# Reshaping a minibinder against Csm2

Our starting design was an 88-residue helical minibinder, and its target was the CRISPR system Cms protein Csm2 from Betaproteobacteria. All structures and binding effects here were computed, and none has been tested by experiment.

Target sequence: MAQAPFQQGRQREESPDKIVSETIKENVKKLKFGEEIIPADLFDSVAKSVADELNKAKDKFNKPTQIRRFYDELVGWQQRIKGDNDDERKAEFEKYNAFIRMMNAKVAYAKGRELVDANFEYWFTAANKATTSAKALDHFRLHFEAVLGFLKGMRN

Starting binder: FIEEAIEILRELFEEIENPALRSALEFAIEVLEDMKSGENADEAKEILKAFLKALAEHLEKHAGDEEFSENEAIRDAIEEILERLESQ

Here is the predicted structure of the unmutated complex.
Amino acid sequence: MAQAPFQQGRQREESPDKIVSETIKENVKKLKFGEEIIPADLFDSVAKSVADELNKAKDKFNKPTQIRRFYDELVGWQQRIKGDNDDERKAEFEKYNAFIRMMNAKVAYAKGRELVDANFEYWFTAANKATTSAKALDHFRLHFEAVLGFLKGMRN
Amino acid sequence: FIEEAIEILRELFEEIENPALRSALEFAIEVLEDMKSGENADEAKEILKAFLKALAEHLEKHAGDEEFSENEAIRDAIEEILERLESQ
């Protein structure tokens, strides 16, 4: 006799603010920061696709002014990393890498305060994880700048 | 306990000139102050513990770095706060 599956776990625990879209999950797979040649799509179509998903949240979430605060902090860390090339900047990157990583906690906290949604947290955390060098940080900053630019255009 | 932790971190914040360390302390103070109001305190506590552990590990790794020359006092304070948070 085939045993029917038990119906345990059919409780619904859906919250739209806490659901990561499949589009965001696919977009983060494209975040290949740090290579000498990276796809221009990261600063155009991929960035726009991320912004589209962030814009789907209710207006209280992912406000461009709130997201700009995270962008400005990232730029601040990037600007502290001195050097004329990636090798010279490697040691400088290691001085500040922990503080860049710790931004994930700040994002998680903002999500708990309903300032950003699960898509923003998932995307930011994936992009931060992909930022493993000063060059990757440069790419992340430019990608983030494009995302913010598209989002601001959508919410105006 | 939360009020004592805030006072310790505020005193350190006033003594520290390094902008990265000041930024980290400022966030920790903000979370502790929010925890006093009680809502979502367990989630905030876990976020703060993870944040402070990351900061302590950074400070230990860079203990000899002059840019972070204030590391020992900060690390000692953070470890004390972590111990109290984990015993709560």

The binder laid its second and third helices across a helical face of Csm2. Its F27, V31 and I47 gathered around target Y109, while F51, L55 and H58 covered the stretch from target A98 to A105. On a following loop, binder E67 formed a salt bridge with target K95.

Each step began from the best design so far. Mutations always refer to the binder.

## Step 1: A20E/F27L/E43W/F51L

A20 sat against target W77, Y96 and F99, F27 against K106 and Y109, and F51 against M102 and A105. E43 only brushed G112. The predicted effect on the binder's hold was a drastic loosening.

The model could not place this variant reliably, so I have no new contacts to describe. Putting a charge among aromatic rings while shrinking two hydrophobic side chains may have been costly. We kept the starting design.

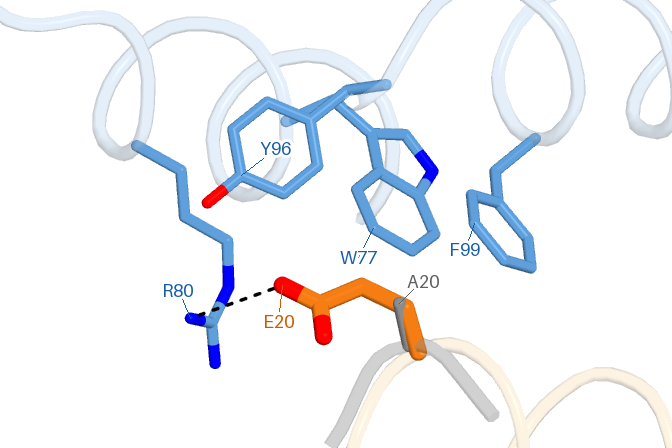
A20E near target W77, R80, Y96 and F99, with the old side chain gray, the new one orange and target residues blue. Each close-up shows one of several predicted models, with close polar atoms joined by dashes; the text counts only contacts that most of the models share.

## Step 2: S23I/A24Q/E43F/H58V

S23 hydrogen-bonded to target K106, A24 and E43 grazed F99 and G112 respectively, and H58 rested on A98 and F99. I'd call this set a winner for predicted binding, and it was carried forward.

Q24 took over the bond to target K106 and leaned on F99, F43 covered Y109 and G112, and V58 kept the histidine's partners. I23 made only light contact, while binder E30 gained a salt bridge to target R69. Better hydrophobic coverage with a preserved hydrogen bond may explain the gain, though no mutation can take individual credit.

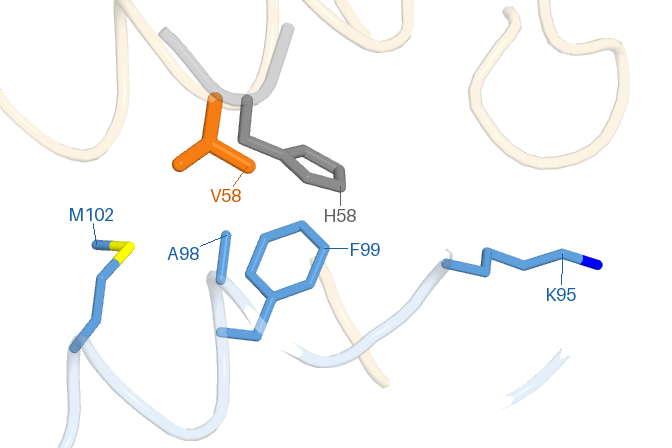
H58V beside target K95, A98, F99 and M102.

## Step 3: E30D/V31A/D34I/E67Q

Three acids were involved: E30 paired with target R69, D34 with R113, and E67 with R80 and K95. D34 and E67 also hydrogen-bonded to Y109 and Y96 respectively, and V31 lay against Y109. With these mutations, the binder was expected to bind far less tightly.

All those salt bridges vanished. D30 and A31 only skimmed target Y109, I34 rested on R113, and Q67 held a hydrogen bond to K95. Losing charge pairing along this basic surface probably hurt, and we dropped the set.

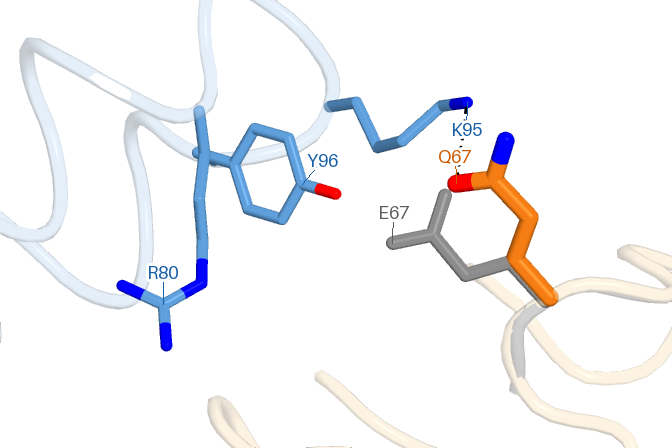
E67Q among target R80, K95 and Y96.

## Step 4: A20F/E30D/E67Q

Here A20 lay against target W77, with E30 still paired to R69 and E67 to R80 and K95. Given these mutations, the variant was expected to fall far short of the best design so far.

F20 spread over target G76, W77 and R80, but D30 lost steady contact and Q67 kept only the bond to Y96. The shared E30D/E67Q pair was the natural suspect: aspartate is shorter than glutamate, and glutamine has no charge. I couldn't separate their effects.

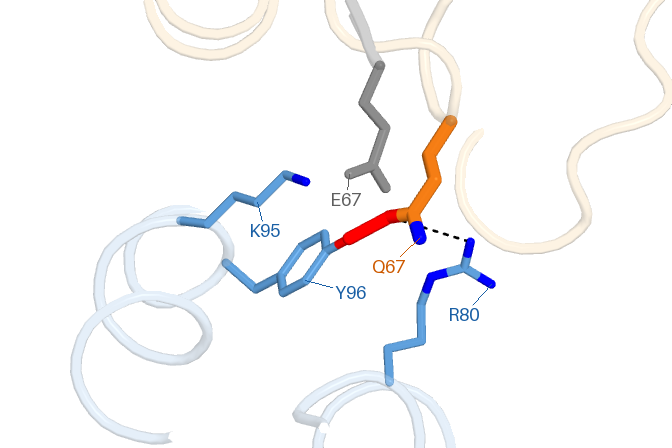
E67Q with target R80, K95 and Y96.

## Step 5: N18D/Q24K/E30V

N18 grazed target R80, Q24 touched F99 and bonded to K106, and E30 paired with R69. Once these mutations were introduced, the design became a much weaker binder in the prediction.

D18 and K24 did form salt bridges, to target R80 and E73, and K24 reached W77, F99 and M102. But the bonds to K106 and R69 disappeared, as did binder E67's links to R80 and Y96. The new pairings apparently could not replace the old ones, so we kept the step 2 design.

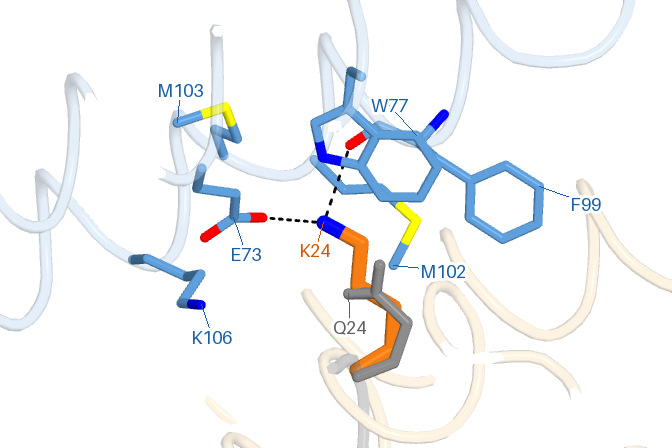
Q24K amid target E73, W77, F99, M102, M103 and K106.

## Step 6: A28V/E39I/I47F

Neither A28 nor loop residue E39 had a steady target partner, while I47 touched Y109. Note that this set improved predicted affinity, and we carried it forward.

F47 reached both target A105 and Y109, and the backbone of I39 hydrogen-bonded to R113. V28 stayed off the interface. The larger ring plausibly filled space beside the small target alanine, although the loop may have contributed too.

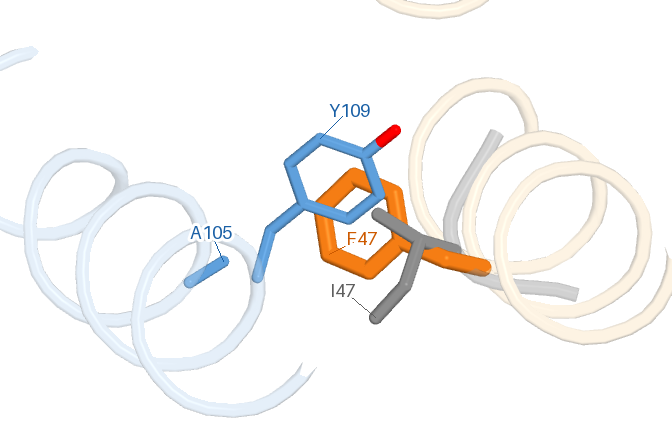
I47F beside target A105 and Y109, with the old binder laid onto the new pose.

## Step 7: D65E

D65, on a loop, made glancing contact with target K95. The modeled hold was neither tighter nor looser.

E65 found no steady partner, suggesting that the length of this peripheral acid mattered little. We kept D65.

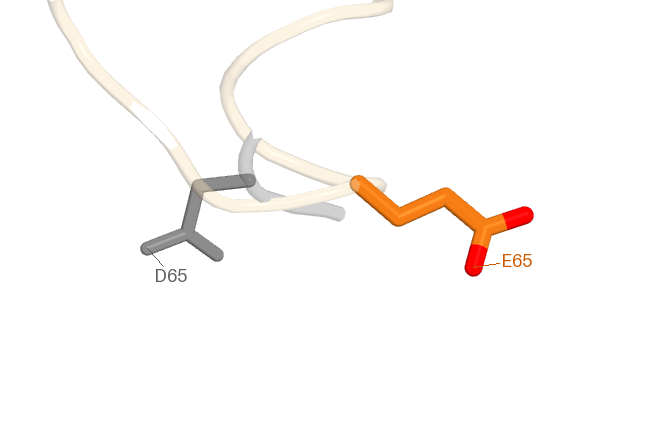
D65E, with the old binder laid onto the new pose and no target residue close enough to draw.

## Step 8: L55A

L55, in the third helix, pressed against target M102. I'd call this mutation a heavy loser for predicted binding.

Alanine hardly reached the methionine. Trimming the leucine probably left a gap in the hydrophobic interface, and may also have loosened the binder's own core. L55 stayed.

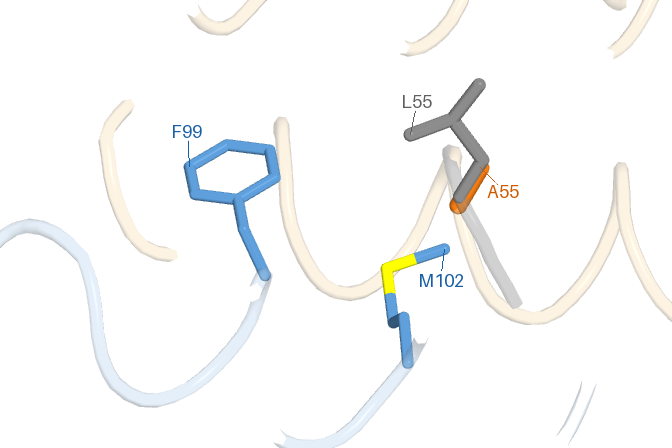
L55A facing target F99 and M102.

## Step 9: Q24V

Q24 lay against target F99 and hydrogen-bonded to K106. With valine there, the binder was expected to bind less tightly.

V24 kept the F99 contact but could not accept a hydrogen bond, and binder L59 also slipped off F99. Glutamine seemed useful for supplying both packing and a partner for the lysine, which K24 had also failed to bond with. We retained Q24.

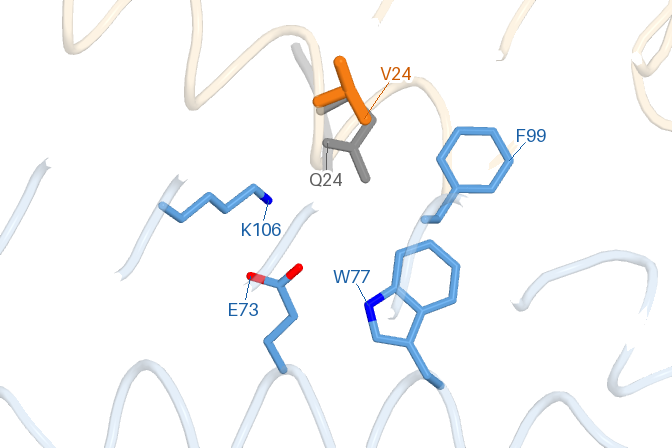
Q24V near target E73, W77, F99 and K106.

## Step 10: H62L

H62, in the third helix, hydrogen-bonded to the backbone of target K95. Given leucine instead, the variant was expected to surpass the best design so far.

L62 gave up that bond and settled against target F99. Covering the aromatic ring was probably worth more than a hydrogen bond for which water could compete. We carried H62L forward.

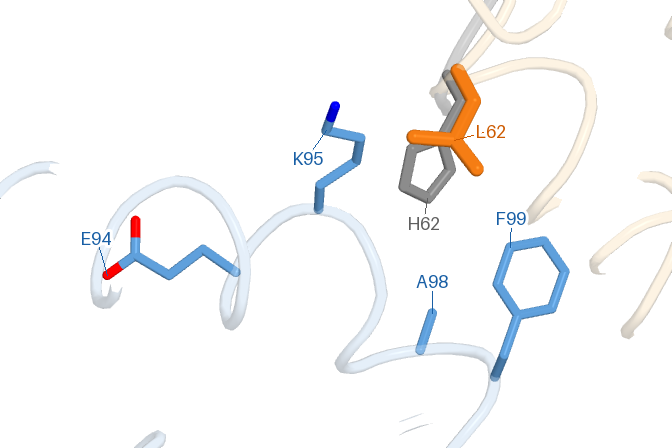
H62L near target E94, K95, A98 and F99.

## Step 11: P19G/E57A

P19, in the second helix, brushed target R80, and E57 had no steady partner. Once both mutations were in, the design was predicted to be neither a tighter nor a weaker binder.

G19 still brushed R80, and A57 stayed clear of the target. Binder I23 gained contact with target W77 while E67 lost its salt bridge to R80, perhaps an even trade. We did not keep the pair.

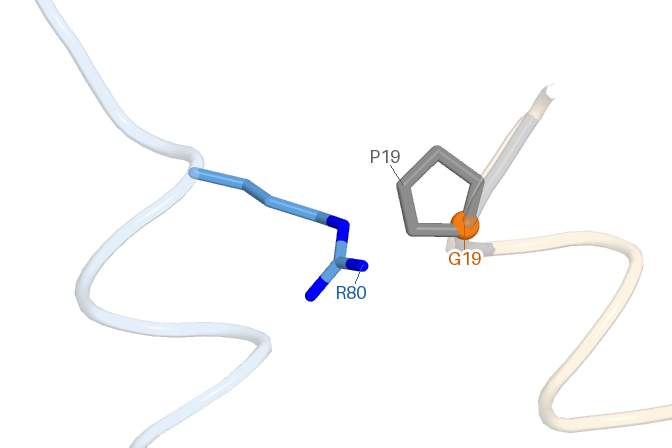
P19G beside target R80.

## Step 12: P19G/N71S

Again P19 grazed target R80, while N71, in the fourth helix, made no lasting contact. This pair, we should note, raised predicted affinity and was carried forward.

Neither new residue gained a partner. Elsewhere, binder A20, I23 and E67 gained packing with target F99, W77 and K95 respectively, although E67's bridge to R80 was lost. Comparison with step 11 hinted at a role for N71S, but the contacts offered no clear explanation.

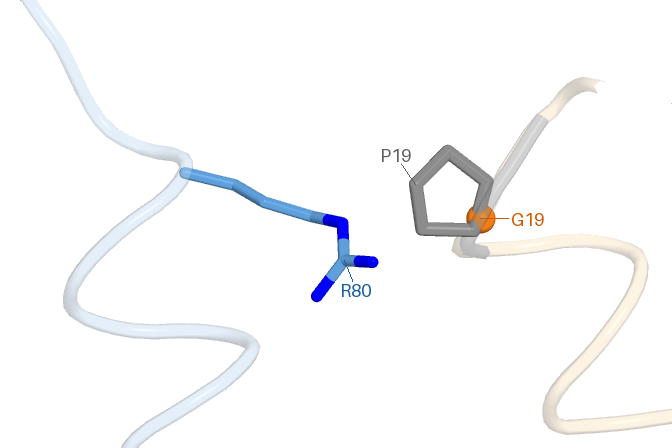
P19G next to target R80.

## Step 13: L12E/I23E/K61A

L12 and K61 had no steady target contacts, whereas I23 lay against E73 and W77. The predicted effect was a looser hold.

E23 lost the tryptophan contact and brought its negative charge close to target E73. Repulsion was a likely cause, though E12 and A61, still off the interface, could have affected the fold. We discarded the set.

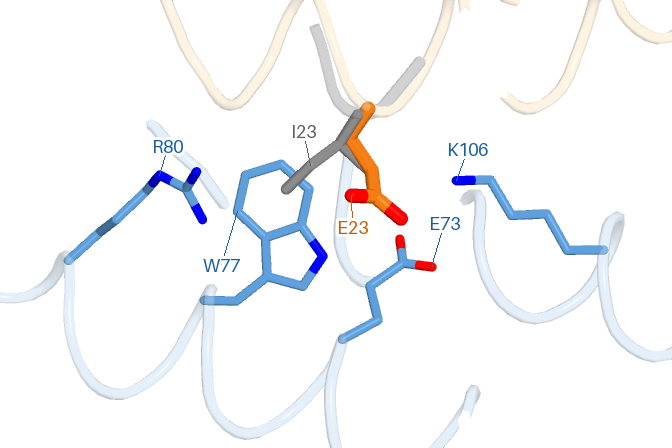
I23E near target E73, W77, R80 and K106.

## Step 14: F43P

F43, in the third helix, covered target Y109, G112 and R113. I'd call proline here a loser for predicted binding.

P43 made no steady contact, and binder I39 and N40 lost their hydrogen bonds to target R113 and G112. Proline removed the broad ring and may have disturbed the neighboring loop. F43 stayed.

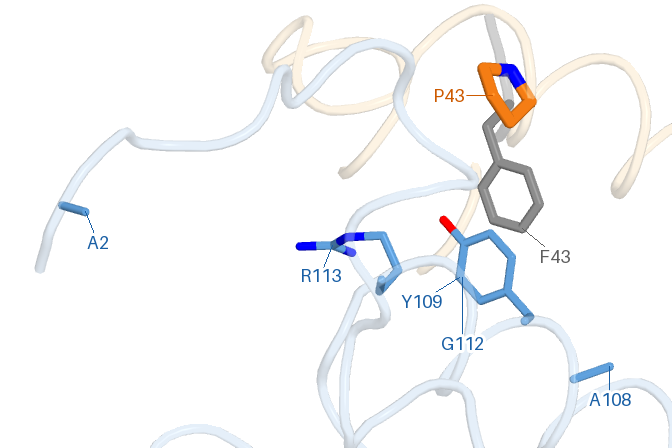
F43P with target A2, A108, Y109, G112 and R113.

## Step 15: I23M/F43W/V58K/E67D

I23 touched target E73 and W77, F43 covered Y109, G112 and R113, and V58 met A98, F99 and M102. E67 bonded to K95 and Y96. With these mutations, the binder was expected to bind much less tightly.

W43 kept its partners, but M23 retained only target E73, K58 only A98, and D67 none. A charge on the hydrophobic patch and an acid too short to reach were plausible culprits, though neither was tested alone. We dropped the set.

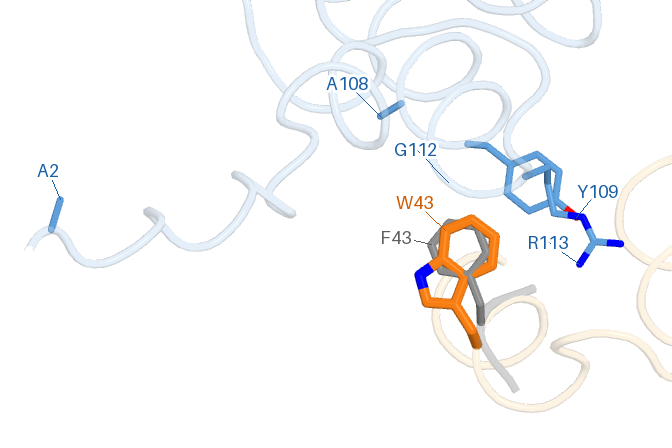
F43W with target A2, A108, Y109, G112 and R113.

## What the predictions favor

The best design overall came from step 12 and combined P19G/S23I/A24Q/A28V/E39I/F43 in place of E43 with I47F/H58V/H62L/N71S. Its interface was modeled confidently, and it was predicted to bind far better than the start.

Final binder: FIEEAIEILRELFEEIENGALRIQLEFVIEVLEDMKSGINADFAKEFLKAFLKALAEVLEKLAGDEEFSESEAIRDAIEEILERLESQ

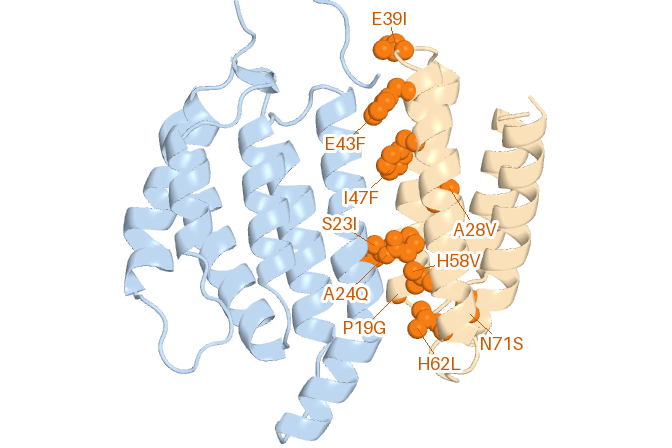
The final complex, with the target pale blue, the binder pale orange and side chains that differ from the start as orange spheres.

The predictions favored hydrophobic coverage of two target patches. Around target F99 and M102, the binder used F51, L55, V58, L62 and F68, with direct evidence for leucine at 55 and 62. Around Y109 it used F27, V31, F43 and F47, with an aromatic ring preferred to proline at 43. Binder A20 and I23 covered target W77.

They also favored polar side chains with enough reach: binder Q24 for target K106, E30 for R69, D34 for Y109 and R113, and E67 for K95 and Y96. The acids were only changed in groups, so their individual importance remained uncertain.

On these predictions, I would avoid shortening or neutralizing those acids, shrinking L55, putting proline at 43, placing charges against the hydrophobic patches, or setting an acid beside target E73.